# Designing a minibinder against a protein kinase-like protein from Victivallis vadensis

How can a small helical protein cover an oily surface that is interrupted by charges and exposed backbone? That is the problem posed by this site on a protein kinase-like protein from Victivallis vadensis. Leucine, valine and methionine invite nonpolar packing, while nearby lysines and backbone groups need water or polar partners.

Target sequence, possibly a single domain of the protein: MEYKTGDVIGAYRLLEQCGKGSFGQVFLAENLFSGQTVALKLLMGTGKAMQKELARLIRFRSCRHPNLLPILHIDKVDNRLYYTVPPADNLTPGEGYSADTLAHRLSSRGPLPASEVMAMTVELLAGLKELHRHKLMHRNIKPDNILWLNRQAVLADVGLVRNHADAGACGSPGFMPEDV

Starting binder, with 73 residues and three helices: SDNLRKYDEVEREVDEIIKDAEDEAAEGKKDKKPAKKFHKNVKETIKQILKILREYMSDEDYKEIIKERKKRR

This is the structural model for those sequences.
Amino acid sequence: MEYKTGDVIGAYRLLEQCGKGSFGQVFLAENLFSGQTVALKLLMGTGKAMQKELARLIRFRSCRHPNLLPILHIDKVDNRLYYTVPPADNLTPGEGYSADTLAHRLSSRGPLPASEVMAMTVELLAGLKELHRHKLMHRNIKPDNILWLNRQAVLADVGLVRNHADAGACGSPGFMPEDV
Amino acid sequence: SDNLRKYDEVEREVDEIIKDAEDEAAEGKKDKKPAKKFHKNVKETIKQILKILREYMSDEDYKEIIKERKKRR
């Protein structure tokens, strides 16, 4: 079942769809009690696939670091897993919401200054170091999965993080398989 | 320059991450297969990040960093 703007999932009202693919859907959403805006990622997997994703999310949630996108809430709806995270910074204030991702920076500006790229890289390596301490691998590092939160670069797309045993199946450089 | 200093910092962090994975693989665990696979996957992940750094940095800035780095050697 596909969800739409205006639908309610748990305590959240869906405001705007930000993404869709074989993985599921991503929405901007509002907590109905607090009014806090979040990004809500609704996954497609059920049964065993859902349980594997839940275990990974729980492990990832324990990896708290400024350069890793924090998980705010994990729950389920209609036998599908969803979780919430802070929304990325807005790249286009005053022109609606555009998530500040490396992909969006590149599409608007082209190649970036060395200082910006290297500052970003140091921050991403710090986040990776924390994931690796917990035996987690991020198998899909690409411009779409790098975003800015409170002006710091963070690794996103937490549903694609796998333990070290799973990550070997996706070893091709430059292109990660279907789980994005 | 600040760019060269930052590039050296990137290299140090890369080296540390790879070394930590190598040390873990060498610890002599009963089943070494997951640790060796982890080490390989760490290297591939680092390659992805370095590809992003190289591919999305301006060519002029990159050339200047590499030139400056060679002078120090």
């Amino acid at each position: 079942m596909e969800y739409k703007t205006g639908d309610v999932i748990g305590a959240y009202r869906l405001l705007e769809q930000c993404g869709k693919g074989s993985f599921g859907q991503v929405f901007l959403a509002e907590n109905l009690f607090s009014g806090q805006t979040v990004a809500l990622k609704l996954l497609m997997g059920t049964g065993k696939a859902m349980q594997k994703e839940l275990a990974r999310l729980i492990r990832f949630r324990s990896c708290r670091h400024p350069n890793l996108l924090p998980i705010l809430h994990i729950d389920k709806v209609d036998n599908r897993l969803y979780y919430t995270v802070p929304p990325a910074d807005n790249l286009t204030p005053g022109e609606g919401y555009s998530a500040d991702t490396l992909a969006h920076r590149l599409s608007s500006r082209g190649p970036l200054p060395a200082s910006e790229v290297m500052a970003m890289t140091v921050e991403l390596l710090a986040g990776l170091k924390e994931l690796h301490r917990h035996k987690l691998m991020h198998r899909n590092i690409k411009p779409d999965n790098i975003l800015w939160l409170n002006r710091q670069a963070v690794l996103a797309d937490v549903g694609l993080v796998r333990n070290h045993a799973d990550a070997g199946a996706c070893g091709s450089p430059g292109f990660m398989p279907e789980d994005v | 320059s600040d760019n060269l200093r930052k590039y050296d910092e990137v290299e140090r962090e890369v080296d540390e991450i790879i070394k930590d994975a190598e040390d873990e693989a060498a610890e002599g665990k009963k089943d070494k297969k997951p640790a060796k696979k982890f080490h390989k996957n760490v290297k591939e992940t680092i390659k992805q990040i370095l590809k992003i750094l190289r591919e999305y940095m301006s060519d002029e800035d990159y050339k200047e960093i590499i030139k400056e780095r060679k002078k120090r050697r």

All structures and binding effects here come from computation, and none is measured in a laboratory. Each design mutates the template, meaning the best binder so far, and is compared with it. Mutations are always in the binder, and every residue numbered above 100 belongs to the target.

## The two main helices

Problem 1. What happens when helix 2 receives Phe38Lys + Thr45Val?

Solution. Computed binding goes down sharply, and the binder cannot be placed reliably on the target. In the template, Phe38 rests against His132, Lys135, Met137 and His164, and Thr45 against Leu128 and Ile141. A positive charge beside Lys135 may be costly, as may losing the threonine hydroxyl, but the two effects cannot be separated. The template stays.

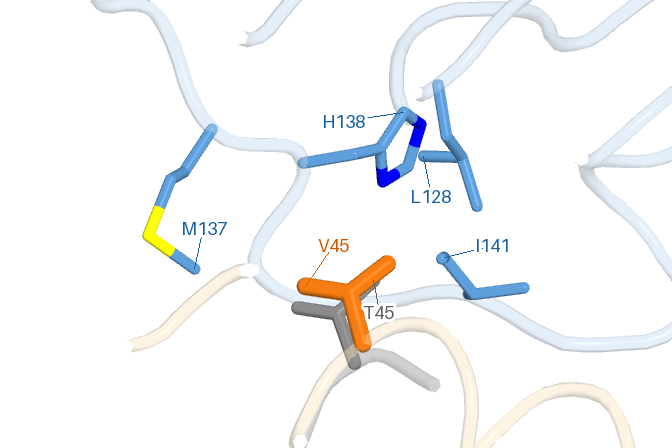
Thr45Val near Leu128, Met137 and Ile141, with the old side chain gray, the new one orange and target residues blue. Only one of the repeated predictions is pictured each time, with dashes for its possible hydrogen bonds; the discussion ignores those that don't recur across predictions.

Problem 2. How does Glu16Leu + Lys37Asn, one mutation in each main helix, fare?

Solution. The pair is predicted to be tolerated, without gain, so the template stays. Leu16 gives up the salt bridge to Lys129 and finds no lasting partner. Lys37 lies against Gly168, whereas Asn37 only grazes His164. Neither original contact seems essential.

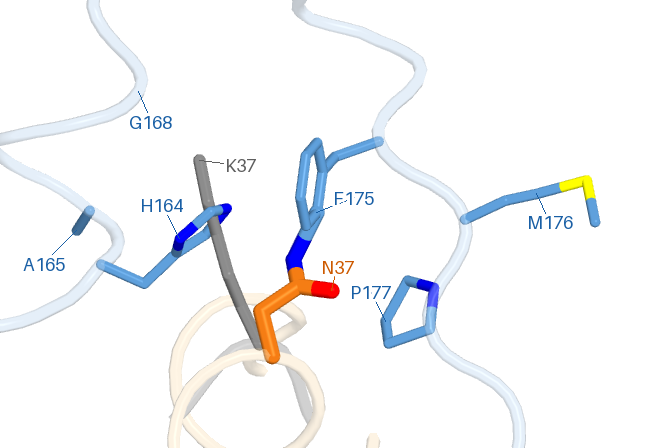
Lys37Asn near His164, Ala165 and Gly168.

Problem 3. What follows from Thr45Ala + Met57Ile + Ile65Ala, in helix 2, the following loop and helix 3?

Solution. Predicted affinity decreases, and the design is set aside. Ala45 keeps Leu128 but loses Ile141. Ile57 retains Ala114 and Val117, yet both it and Ala65 lose touch with Met118. Thinner nonpolar coverage is a plausible cause, though no single mutation can be blamed.

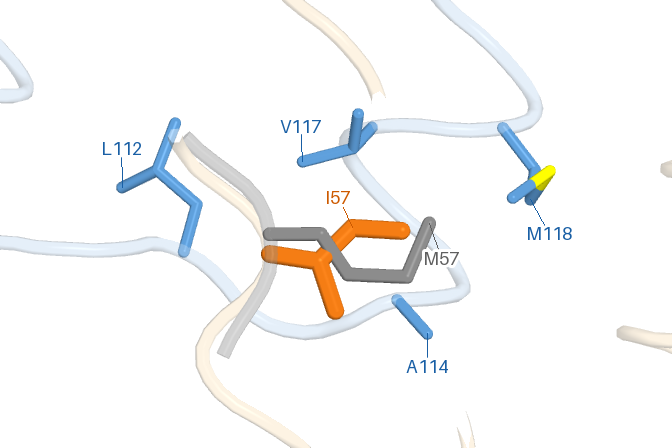
Met57Ile near Ala114, Val117 and Met118.

Problem 4. What does Lys6Met + Ile49Leu do in helices 1 and 2?

Solution. Computed binding goes up, and this design becomes the template. Lys6 touches only Met118, while the uncharged Met6 also reaches Ser115 and Ala119. Leu49 keeps Leu124, Leu125 and Ile141 but releases Leu128. Methionine may suit this largely nonpolar patch, and leucine generally favors a helix more than isoleucine does, but the credit belongs to the pair.

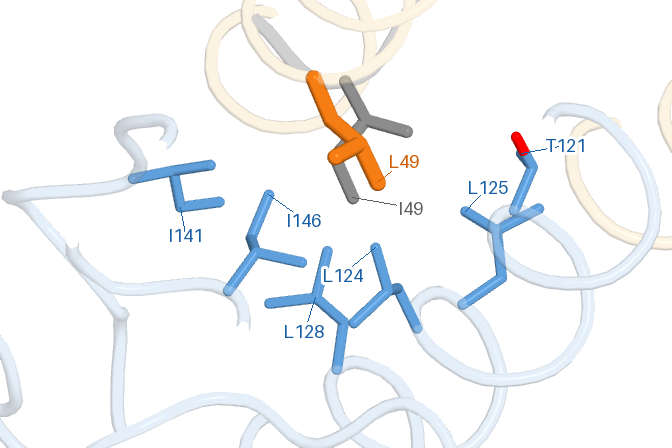
Ile49Leu among Leu124, Leu125, Leu128 and Ile141.

Problem 5. How does helix 1 respond to Ile17Gln?

Solution. Predicted affinity is about unchanged, and the mutation is not kept here. Like isoleucine, Gln17 lies against Leu125 and Lys129, and it adds a hydrogen bond to the Leu125 backbone. That bond may simply repay the cost of taking an amide out of water.

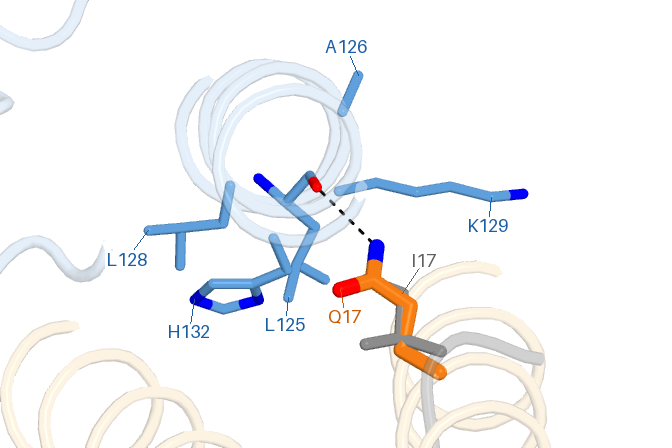
Ile17Gln beside Leu125 and Lys129.

## Helix 2 and the adjoining loop

Problem 6. What is the effect of Thr45Ala + Ser58Phe, in helix 2 and the loop?

Solution. The combination is computed to be neutral, leaving the template in place. Ala45 loses the threonine's contact with Leu128 and only brushes His138 and Ile141. Phe58 preserves the backbone hydrogen bond to Leu112 and adds packing along Pro111, Leu112 and Pro113. A gain at one position could be masking a loss at the other.

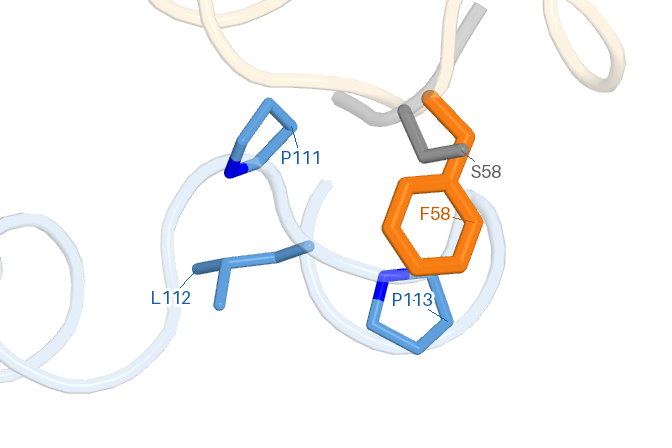
Ser58Phe beside Pro111, Leu112 and Pro113.

Problem 7. What comes of Gln48Arg in helix 2?

Solution. The mutation is computed to be favorable and joins the template. Gln48 has no persistent target contact at this stage, and Arg48 only skims Ile141, so the contacts do not explain the improvement.

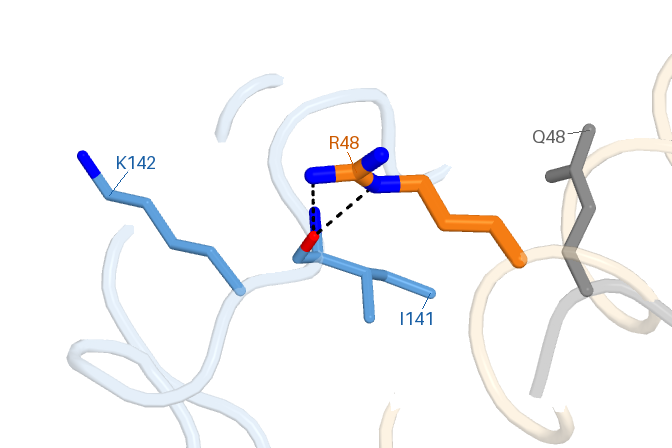
Gln48Arg near Ile141 and Lys142.

Problem 8. What does Thr45Ala do by itself?

Solution. Computed binding goes down, so Thr45 stays. In this template the threonine nestles against Leu128, Met137 and Ile141, while alanine scarcely reaches His138 and Ile141. The binder shifts, and Ile52 loses Pro143. Threonine probably fills a space that alanine leaves open, a loss that Phe58 or the earlier template may have cushioned in design 6.

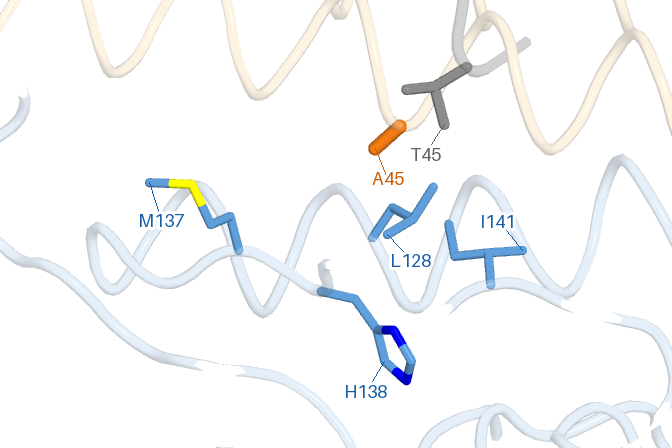
Thr45Ala near Leu128, Met137, His138 and Ile141.

Problem 9. How does Arg48Trp compare with the template?

Solution. It is predicted to be severely damaging, and Arg48 stays. Locally, tryptophan looks attractive: it presses against Ile141, which arginine hardly reaches, and hydrogen-bonds to its backbone. However, the binder moves, separating Leu49 from Ile141, Ile52 from Pro143 and Leu53 from Met120. The rigid, bulky ring may fit only by displacing its neighbors.

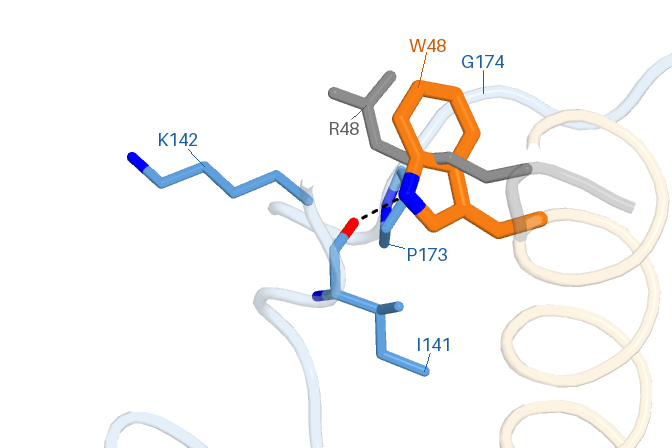
Arg48Trp near Ile141, Lys142 and Pro173.

Problem 10. What results from Ile17Gln + Leu53Met + Tyr56Ala, across helices 1 and 2?

Solution. Predicted affinity increases, and all three mutations enter the template. Gln17 again hydrogen-bonds to the Leu125 backbone. Met53 keeps Thr121 and exchanges Met120 for Val117 and Pro177. Ala56 gives up the tyrosine's packing against Leu102, Leu106 and Pro143, touches Val117 and retains the backbone bond to Leu112.

The binder settles differently, bringing Glu13 and Ile46 onto Leu125 and Phe38 onto Leu136, while Ser58 loses its backbone bond to Leu112. Since Ile17Gln alone is neutral in design 5, the changes at 53 and 56 may be what permits a better fit, but neither is tested alone.

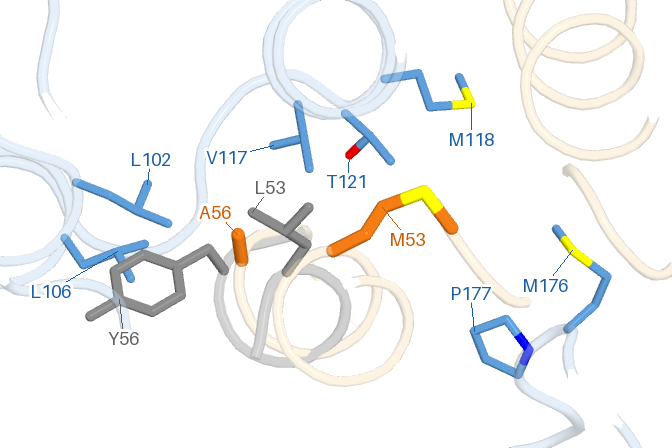
Tyr56Ala and Leu53Met near Leu102, Leu106, Val117, Thr121 and Pro177, with the old binder laid onto the new pose.

## Helix 1 and positions around the core

Problem 11. How does Met6Arg + Phe38Leu + Ser58Phe fare, spanning both main helices and the loop?

Solution. The set is predicted to be tolerated, with no advantage, and is not adopted. Arg6 keeps Ser115 and Met118 but loses Ala119. Leu38 holds only Met137, releasing His132, Lys135 and Leu136. Phe58 extends the serine's Pro111 contact to Leu112 and Pro113 and restores the backbone bond, perhaps offsetting those losses.

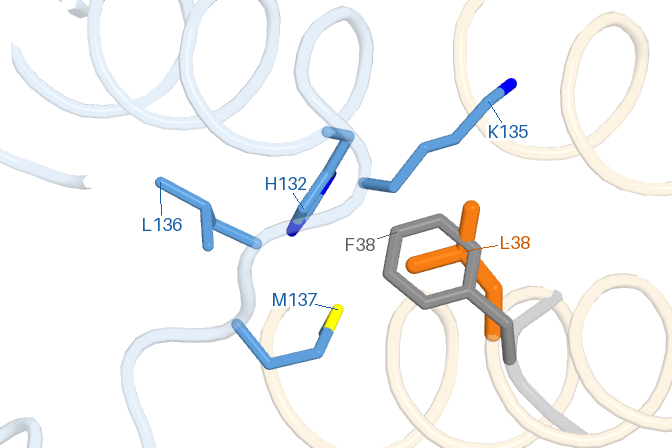
Phe38Leu near His132, Lys135, Leu136 and Met137.

Problem 12. What does Glu9Leu do in helix 1?

Solution. Computed binding holds level, and the template stays. Both side chains rest on Val122, suggesting that the carbon portion of glutamate already supplies what this contact needs.

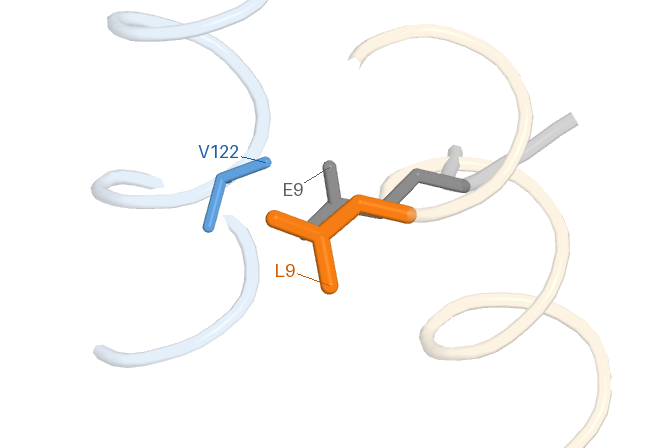
Glu9Leu beside Val122.

Problem 13. What happens with Glu13Ile + Arg48Val, in helices 1 and 2?

Solution. Predicted affinity hardly moves, so neither mutation is kept. Ile13 adds Val122 to the existing Leu125 contact, but Glu9, Val10 and Glu16 each lose a partner. Val48 still touches Ile141 but lacks the hydrogen bond that Arg48 makes to the Arg139 backbone in this template. That bond appears dispensable, at least alongside Ile13.

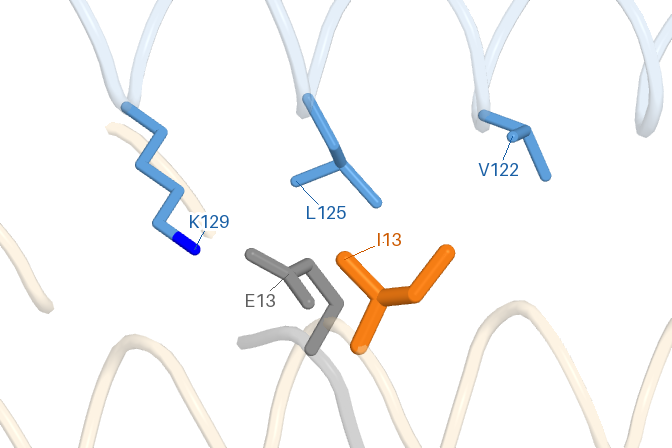
Glu13Ile near Val122, Leu125 and Lys129.

Problem 14. What is the effect of Met53Gln in helix 2?

Solution. The mutation is computed to be neutral, and Met53 stays. Glutamine keeps the packing on Val117 and Thr121, loses Pro177 and hydrogen-bonds to Thr121. That polar partner may be why an amide can stand in for methionine.

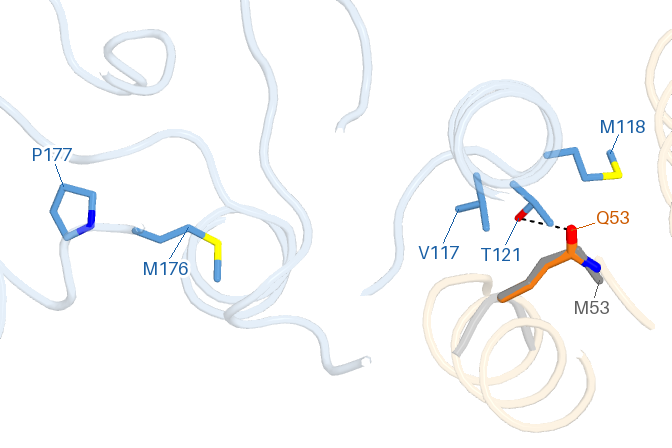
Met53Gln near Val117, Thr121 and Pro177.

Problem 15. What follows from Leu50Ser + Ser58Asp + Lys70Arg, in helix 2, the loop and helix 3?

Solution. Computed binding stays about the same, as does the template. Ser50 abandons the leucine's packing on Phe175 and Met176. Asp58 trades the Pro111 contact for a backbone bond to Leu112, and Arg70 loses the lysine's faint contact with Asp179. Meanwhile Met53 and Met57 reach Met118, which may compensate.

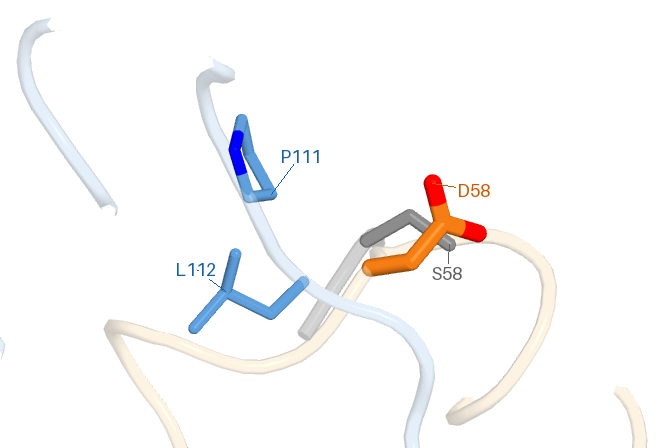
Ser58Asp near Pro111 and Leu112, with the old binder laid onto the new pose.

Problem 16. How does helix 1 respond to Glu13Phe?

Solution. This mutation is predicted to be tolerated but no better, and it is not retained. Like Ile13, the ring touches Val122 as well as Leu125. Elsewhere, Arg69 gains a salt bridge to Glu178 and Phe38 loses Leu136. Extra nonpolar bulk at 13 seems to earn little.

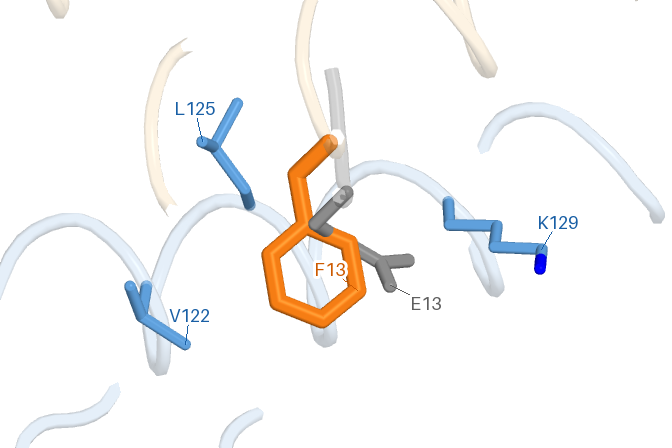
Glu13Phe near Val122, Leu125 and Lys129.

Problem 17. What does Glu16Arg, a charge reversal in helix 1, do?

Solution. Predicted affinity is essentially unchanged, and Glu16 stays. The salt bridge to Lys129 disappears, and Arg16 makes no stable target contact. As with Leu16, the lost bridge seems to matter little, perhaps because water competes for both charges.

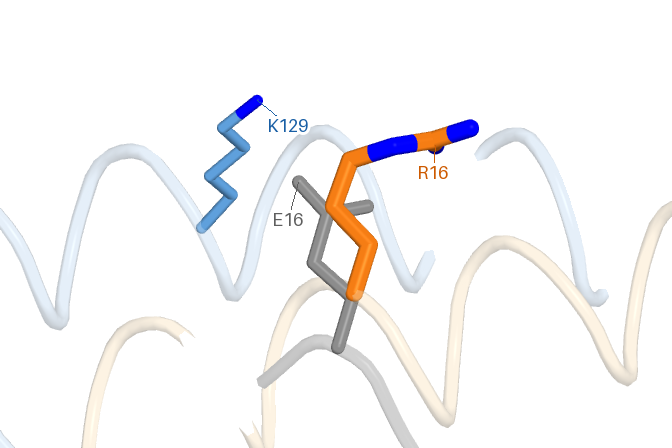
Glu16Arg near Lys129.

## The whole interface

Design 10 is the overall best, carrying Lys6Met + Ile17Gln + Gln48Arg + Leu49Ile's reverse, Ile49Leu, + Leu53Met + Tyr56Ala. Its computed binding is far better than that of the starting binder, and its interface is predicted with confidence.

Final sequence: SDNLRMYDEVEREVDEQIKDAEDEAAEGKKDKKPAKKFHKNVKETIKRLLKIMREAMSDEDYKEIIKERKKRR

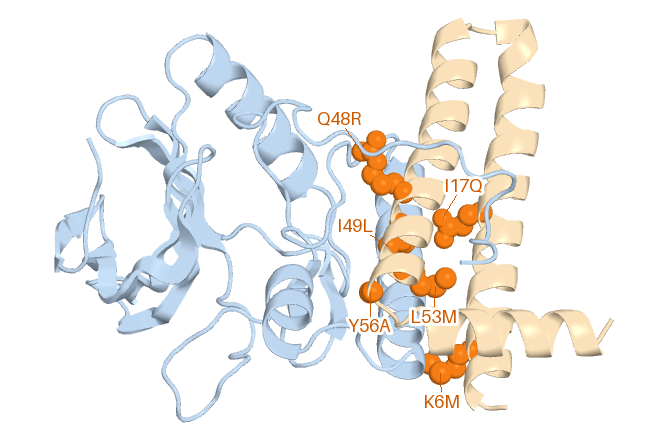
The final complex, with the target pale blue, the binder pale orange and side chains that differ from the start as orange spheres.

The predictions favor continuous nonpolar coverage of the target helix from Ala114 to Leu128, and of neighboring Ile141. Met6, Leu49, Met53, Met57 and Ile65 supply much of it. They also favor threonine over alanine at 45, and arginine at 48, though valine passes there in combination. The flexible Met53 and small Ala56 are favored as part of a set with Gln17. Glutamine suits 17 and 53, where it finds a hydrogen-bond partner. Position 38 covers Met137 with a nonpolar side chain, either phenylalanine or, in combination, leucine.

Positions 9, 13, 16 and 58 are permissive, and extra nonpolar bulk at 9 or 13 brings no predicted gain. The predictions argue against tryptophan at 48, against Lys38 paired with Val45, and against trimming 45, 57 and 65 together. Overall, they favor side chains that let both main helices sit well on the target over those that merely add a local contact.